A review of nanobody swaps against a Flavonifractor PH domain-containing protein

The starting design was a nanobody (VHH) that met its target, a PH domain-containing protein from Flavonifractor, with all three CDR loops. Every structure and binding effect here was computed, so however plausible, they remain unmeasured predictions. Numbering is sequential along each chain rather than by an antibody scheme.

Target: MAEAFRPLRTAQDMYDYCKTFQMGTGTFKSWSVKHLSVIEDEVKPNEYILTVFIGICNGFNSAYAITSERIIIAQKNLIGSKVRSISLKFINDISLRKDLLHGYIQVDTMKEQFTVSVLRNCADNIYECIHTALKMAEELSSTKNQTIAAPSAADEIAKFKQLLDNGAITQDEFDAKKRQLLGI

Starting design: QVQLVESGGGPVEAGGSLRLSCAASGRTSRVFNLAWFRQAPGKEREFLSVLNVSGSSASIADSVKGRFTMSRDPAKITVYLQMNGLKPEDTAVYYCAAYRLVLDRYGNIVQGFVDWGQGTQVTVSS

A model of the two together, with the target as the first chain:
Amino acid sequence: MAEAFRPLRTAQDMYDYCKTFQMGTGTFKSWSVKHLSVIEDEVKPNEYILTVFIGICNGFNSAYAITSERIIIAQKNLIGSKVRSISLKFINDISLRKDLLHGYIQVDTMKEQFTVSVLRNCADNIYECIHTALKMAEELSSTKNQTIAAPSAADEIAKFKQLLDNGAITQDEFDAKKRQLLGI
Amino acid sequence: QVQLVESGGGPVEAGGSLRLSCAASGRTSRVFNLAWFRQAPGKEREFLSVLNVSGSSASIADSVKGRFTMSRDPAKITVYLQMNGLKPEDTAVYYCAAYRLVLDRYGNIVQGFVDWGQGTQVTVSS
């Protein structure tokens, strides 16, 4: 679909995601893109951003990403940037408390405990997205462990079929490889 | 695999109301968000609204704000689009979509509105 959202990778992708899904403190300011650019620079090539939001901790506006491996906390200010991360395996608990105006996402890890303030109307969505992302990260870890087995001829043919469908190879190339894998 | 089925479309007079439903089934635990889109004849697909799985909040496109409301049955993965004050320009096929991230059988990441229903036609007469 032409209007489908792209995978979360660039600062602009994350910004558009946060606006669309209301992942933050309300109105999203242009400076939020600068926080997100720190996340973009920090994420590794084989690491996937599962969800992202903007929030306030100890009076500082920051970007928070749940990736396939960690929580990344990133901030850009006028003179530089700060980034830190916490491996998902160190998370003890993530909980939500709300008052009239705000949601407070309380993050408890083996290394630190902190609380992120977000807009009350965004809080339930952010909380659910965090837990969905943690579940997906666990599934991604399990899937990688299971892909160590050597691929069968059928699996290799399916890979080349996807390349054909994507236009990366021609029908003749696919047919030749298929014959090779099947021994005919 | 998430299956989405829309219902509730049909003909309606201008100024009228319709309520669309979208039932989700399958591996819904991997769905981050459910959304409504529409596509009018000869136009690109237009985002209308998105709701989280909990149903606690919705984002509504400016073009329909004040007229359309998205909601959810709290007991199940069913979302609704309540459409009031319908106009002829609202005539379109309305789609439900699920936002998710998956690792396909080849190790490729697919992220975004991956699953789509077949759509339900809404036709608003003058």

Binder F32, N52, L101 and L103 lay along a helical stretch of the target from N125 to L140, where binder R30 formed a salt bridge with E139. Binder N33, V50, Y99 and F113 gathered around target F21, while binder Q111 hydrogen-bonded to the backbone of target L8. Each round was compared with the reference, the best design up to that point.

Round 1. With S29Q in CDR1 and Q111S in CDR3, the binder was predicted to underperform the reference. S29 had only grazed target T132 and K135, whereas Q111 had rested against target P7 and L8 and made its backbone hydrogen bond. Serine may be too short to reach that backbone, but the variant could not be placed reliably, and neither swap could be blamed alone. Both were dropped.

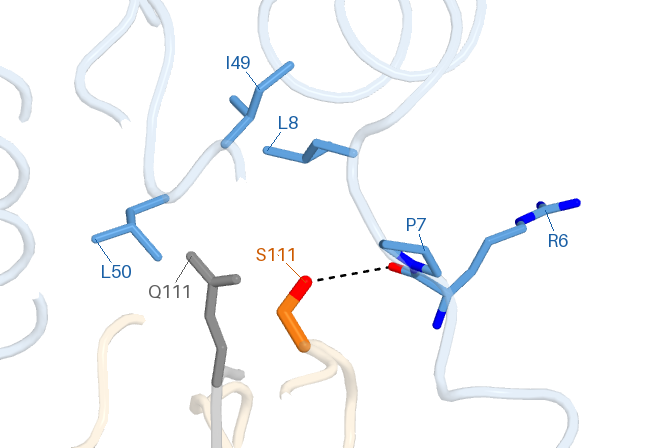
Binder Q111S near target P7, L8 and I49, with the old side chain gray, the new one orange and target residues blue. Throughout, dashed lines are the polar contacts of just the one model drawn; the text follows the consensus of the predictions, so the two can differ.

Round 2. There was reason to expect that Y99I and Q111F, both in CDR3, made binding far weaker. Y99 had touched target F5, Y17 and F21. The pair removed both a ring from that aromatic cluster and the amide at 111, and either loss could have mattered. No dependable pose emerged, and the reference stood.

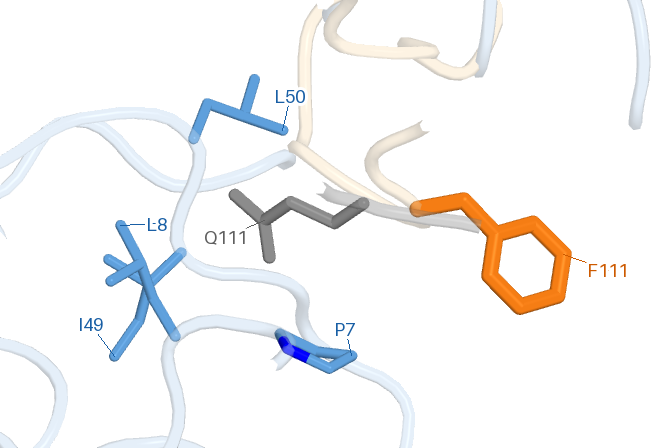
Binder Q111F, laid onto the earlier design's pose, near target P7, L8, I49 and L50.

Round 3. For Q111Y alone, the computed binding verdict was a decline, and the swap was discarded. Again the pose was uncertain. A rigid ring probably could not put its hydroxyl where the flexible glutamine had met the backbone of target L8.

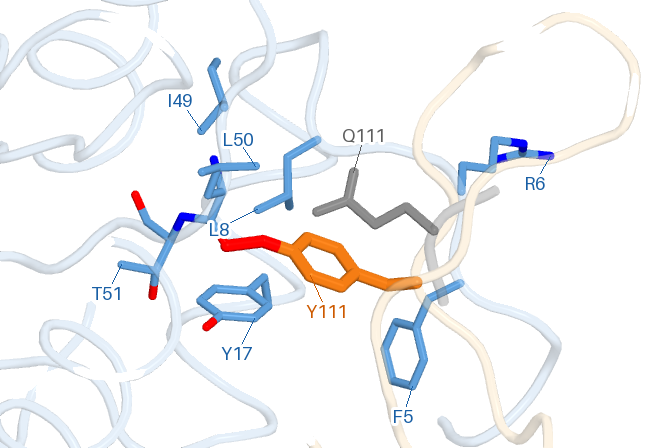
Binder Q111Y among target residues including L8, Y17, I49 and L50.

Round 4. When F32L went into CDR1, predicted affinity rose, and this became the reference. Leucine touched target T132 as phenylalanine had, but the binder shifted and its S54 gained a hydrogen bond to target E128. The smaller hydrophobic side chain may have let it settle better against the helix.

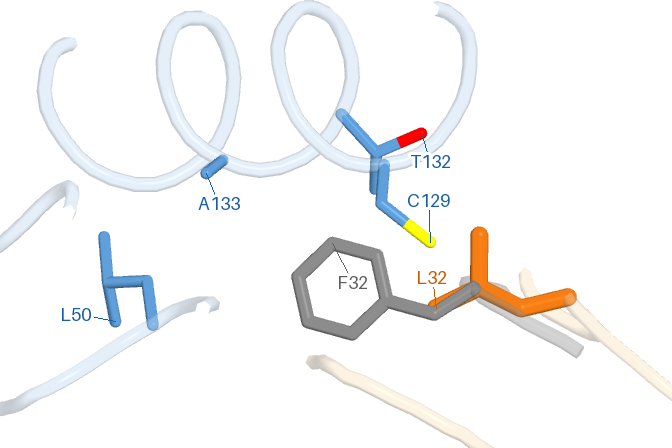
Binder F32L beside target L50, C129, T132 and A133.

Round 5. Once G112A was introduced in CDR3, the prediction was a severe impairment. The glycine had only brushed target A4, and the variant had no trustworthy pose, so contacts explained little. The loop may need backbone angles or a tight clearance that only glycine allows. G112 stayed.

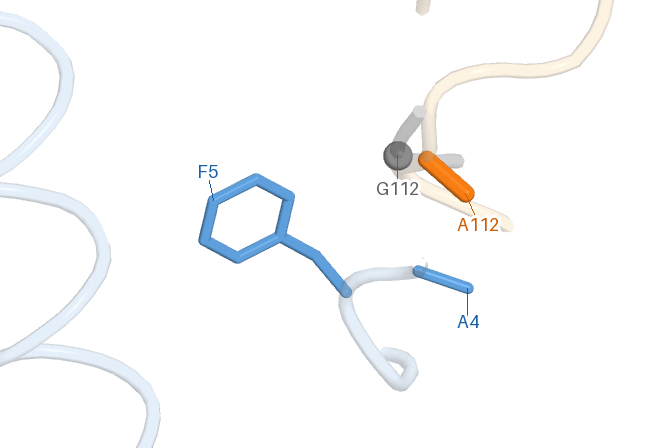
Binder G112A beside target A4 and F5.

Round 6. With N52F in CDR2, the modelled binder outperformed the reference and replaced it. Asparagine had touched target N125, while phenylalanine also reached F21 and C129. This part of the helical surface appeared to prefer nonpolar cover to a small polar group.

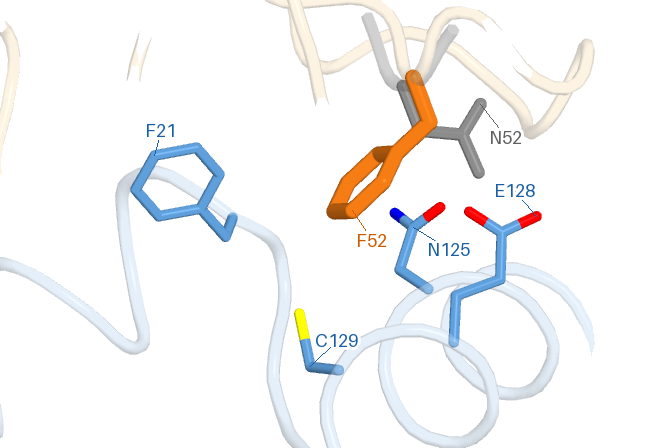
Binder N52F beside target F21, N125, E128 and C129.

Round 7. I109V in CDR3 was expected to make binding neither stronger nor weaker, and was not adopted. Isoleucine had lain against target Y48 and M136, and valine touched those along with L50 and L140. The wider reach brought no benefit, suggesting that either branched side chain suited this hydrophobic patch.

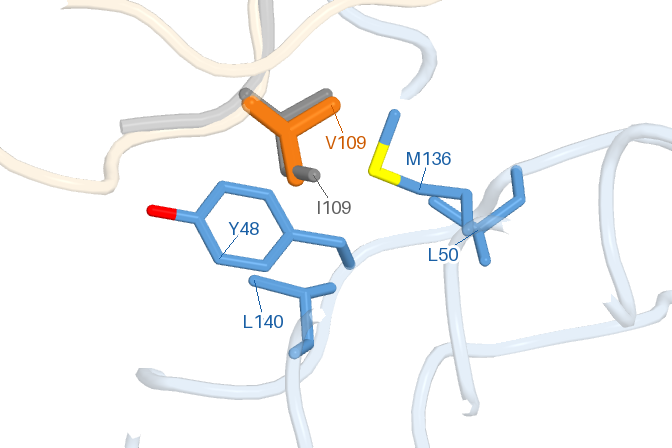
Binder I109V beside target Y48, L50, M136 and L140.

Round 8. For N33F in CDR1 with V114I in CDR3, the computed verdict was improved binding, and both were carried forward. N33 had by then only skimmed target F21, whereas F33 sat against F21 and C129. Binder F52 gave up those same two residues and met target E128, while position 114 lost its steady contact with target F5. Binder N108 gained a hydrogen bond to target Y48, and S54 lost its bond to E128. The new ring offered a plausible explanation, but the two swaps were not tested separately.

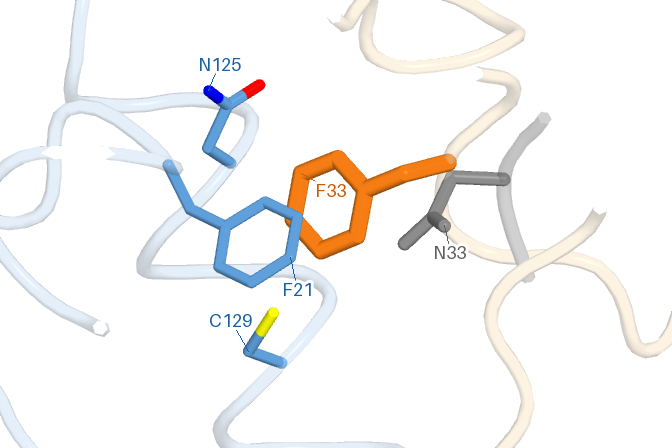
Binder N33F beside target F21, N125 and C129.

Round 9. When Q111R was put in, predicted affinity fell sharply, so glutamine was retained. In the reference, Q111 now touched target L8 and hydrogen-bonded to the backbone of I49. Arginine kept L8, bonded to the L50 backbone instead and made a main-chain bond with target F5, while binder F47 lost target T20. Hydrogen bonding alone was evidently not enough, and the longer, charged side chain may have fitted poorly.

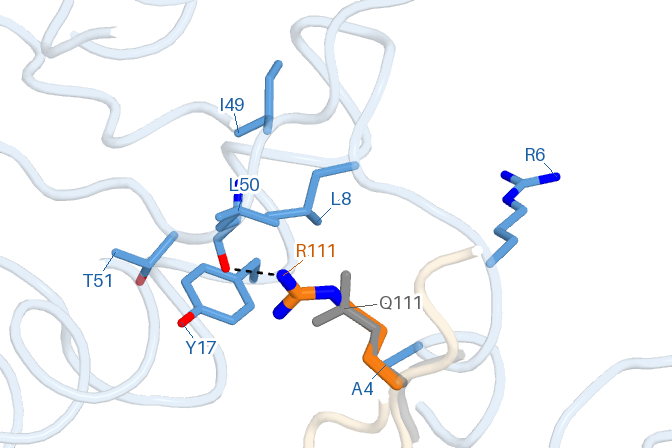
Binder Q111R near target L8, I49 and L50, with the old binder laid onto the new pose.

Round 10. With L101W introduced in CDR3, the forecast was impaired binding, and the reference held. Leucine had bridged target L50, T132 and M136, but tryptophan kept only M136. The binder moved, and despite gains elsewhere, its F33 lost target C129 and its L103 lost M136 and E139. The indole was probably too bulky for leucine's place.

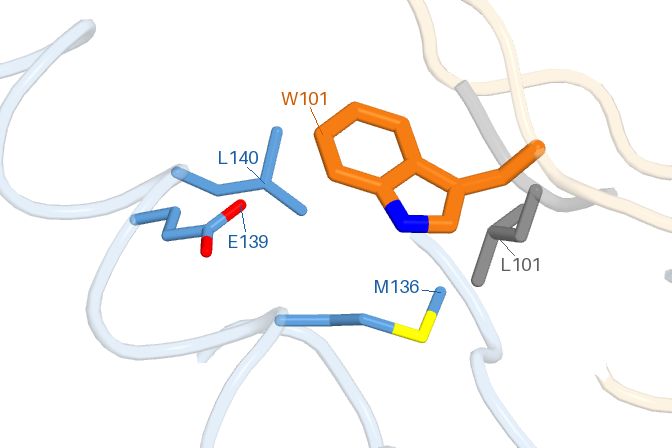
Binder L101W near target M136, E139 and L140, with the old binder laid onto the new pose.

Round 11. Carrying F33P, the binder was predicted to fall far short of the reference, which was kept. Proline hardly reached target F21 and no longer met C129. Binder F52 returned to both, but L32 lost target T132 and I109 lost target L140. This suggested that the ring at 33 mattered, although proline could also have distorted CDR1.

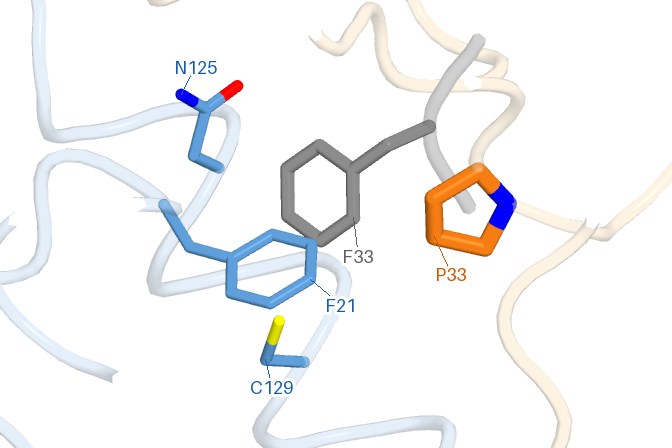
Binder F33P beside target F21, N125 and C129.

Round 12. There was reason to expect that Y99W left binding about the same, and tyrosine stayed. Both residues lay against target Y17 and F21, so either aromatic ring seemed able to serve there.

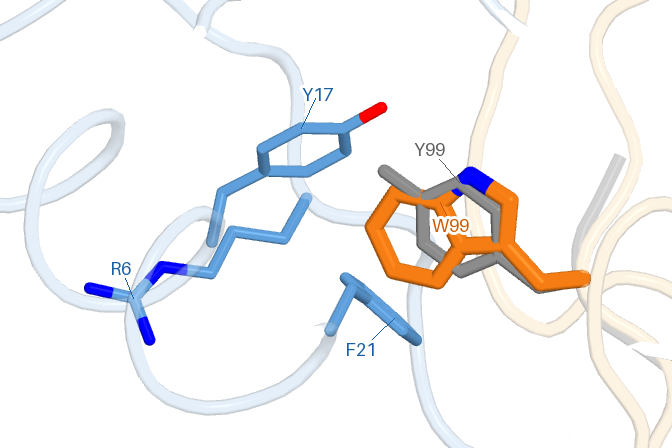
Binder Y99W near target R6, Y17 and F21, with the old binder laid onto the new pose.

Round 13. For Q111I, the computed verdict was much worse binding, and the swap was set aside. Isoleucine touched target P7 and L50 but could not form glutamine's hydrogen bond to the I49 backbone. The binder shifted, gaining hydrogen bonds from its S54 and S57 to target E128 and N125, while its V50 lost target T20 and its Y99 lost F21. Together with the earlier variants, this suggested that the site needed both glutamine's length and its neutral amide.

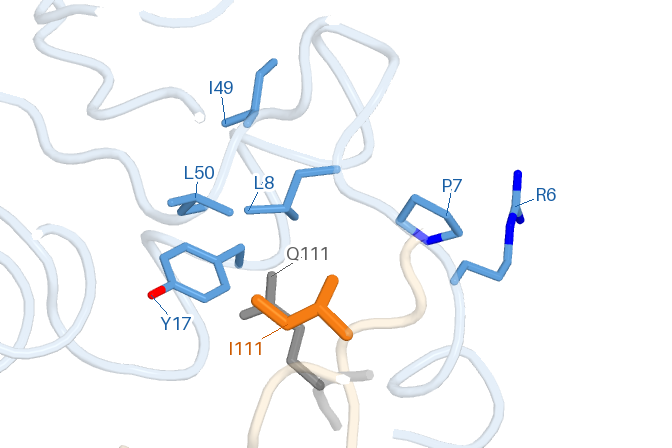
Binder Q111I among target residues including P7, L8, I49 and L50.

Round 14. When F52I went into CDR2, predicted affinity rose, giving a new reference. Both side chains touched target N125 and E128, and binder L32 lost target T132, so the contacts did not explain the gain. With F33 covering target F21 and C129, a more compact hydrophobic residue at 52 may simply have fitted better.

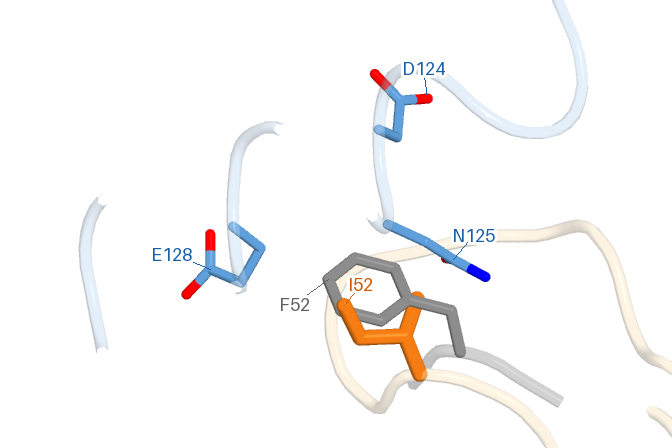
Binder F52I beside target D124, N125 and E128.

Round 15. With V102Y introduced in CDR3, the prediction was impairment, and valine remained. Either residue made only glancing contact with target M136. However, binder N108 lost its hydrogen bond to target Y48, and Q111 moved its bond from the backbone of target I49 to that of L50. The larger residue may have disturbed the loop while adding no useful contact.

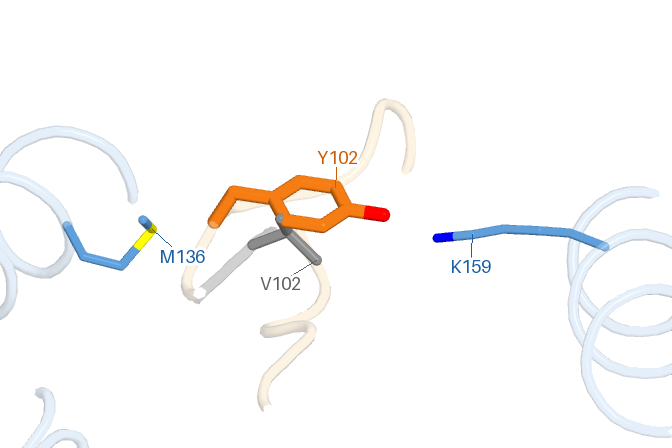
Binder V102Y near target M136 and K159, with the old binder laid onto the new pose.

The best design came from round 14 and differed from the start by F32L, N33F, N52I and V114I. It was predicted to bind far better than the starting design, with a confidently modelled interface.

Final design: QVQLVESGGGPVEAGGSLRLSCAASGRTSRVLFLAWFRQAPGKEREFLSVLIVSGSSASIADSVKGRFTMSRDPAKITVYLQMNGLKPEDTAVYYCAAYRLVLDRYGNIVQGFIDWGQGTQVTVSS

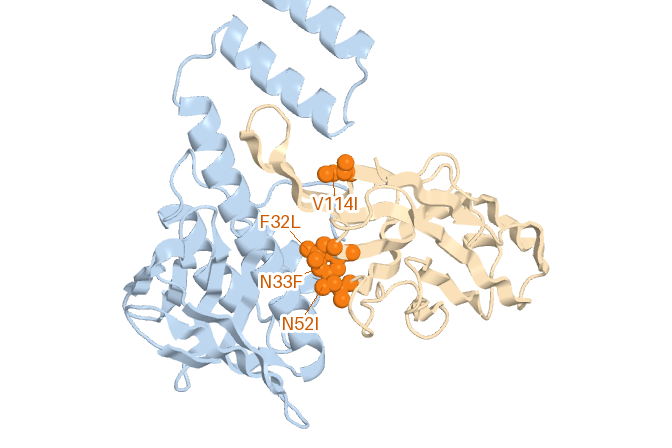
The whole final complex, with the target pale blue, the binder pale orange and side chains that differ from the start shown as orange spheres.

The predictions favored hydrophobic cover of target F21, supplied by binder F33, V50, F113 and an aromatic residue at 99. Along the helical stretch they favored moderately sized aliphatic side chains: L32 at target C129, I52 at N125 and E128, L101 across L50, T132 and M136, and isoleucine or valine at 109 by Y48 and L140. They also favored glutamine at 111, bonded to the target backbone, with glycine beside it at 112. Binder R30, S59 and N108 made further polar contacts with target E139, the T20 backbone and Y48, though none was varied. The changes to avoid, on these predictions, were replacing Q111 or G112, putting proline at 33, and adding large rings at 101 or 102.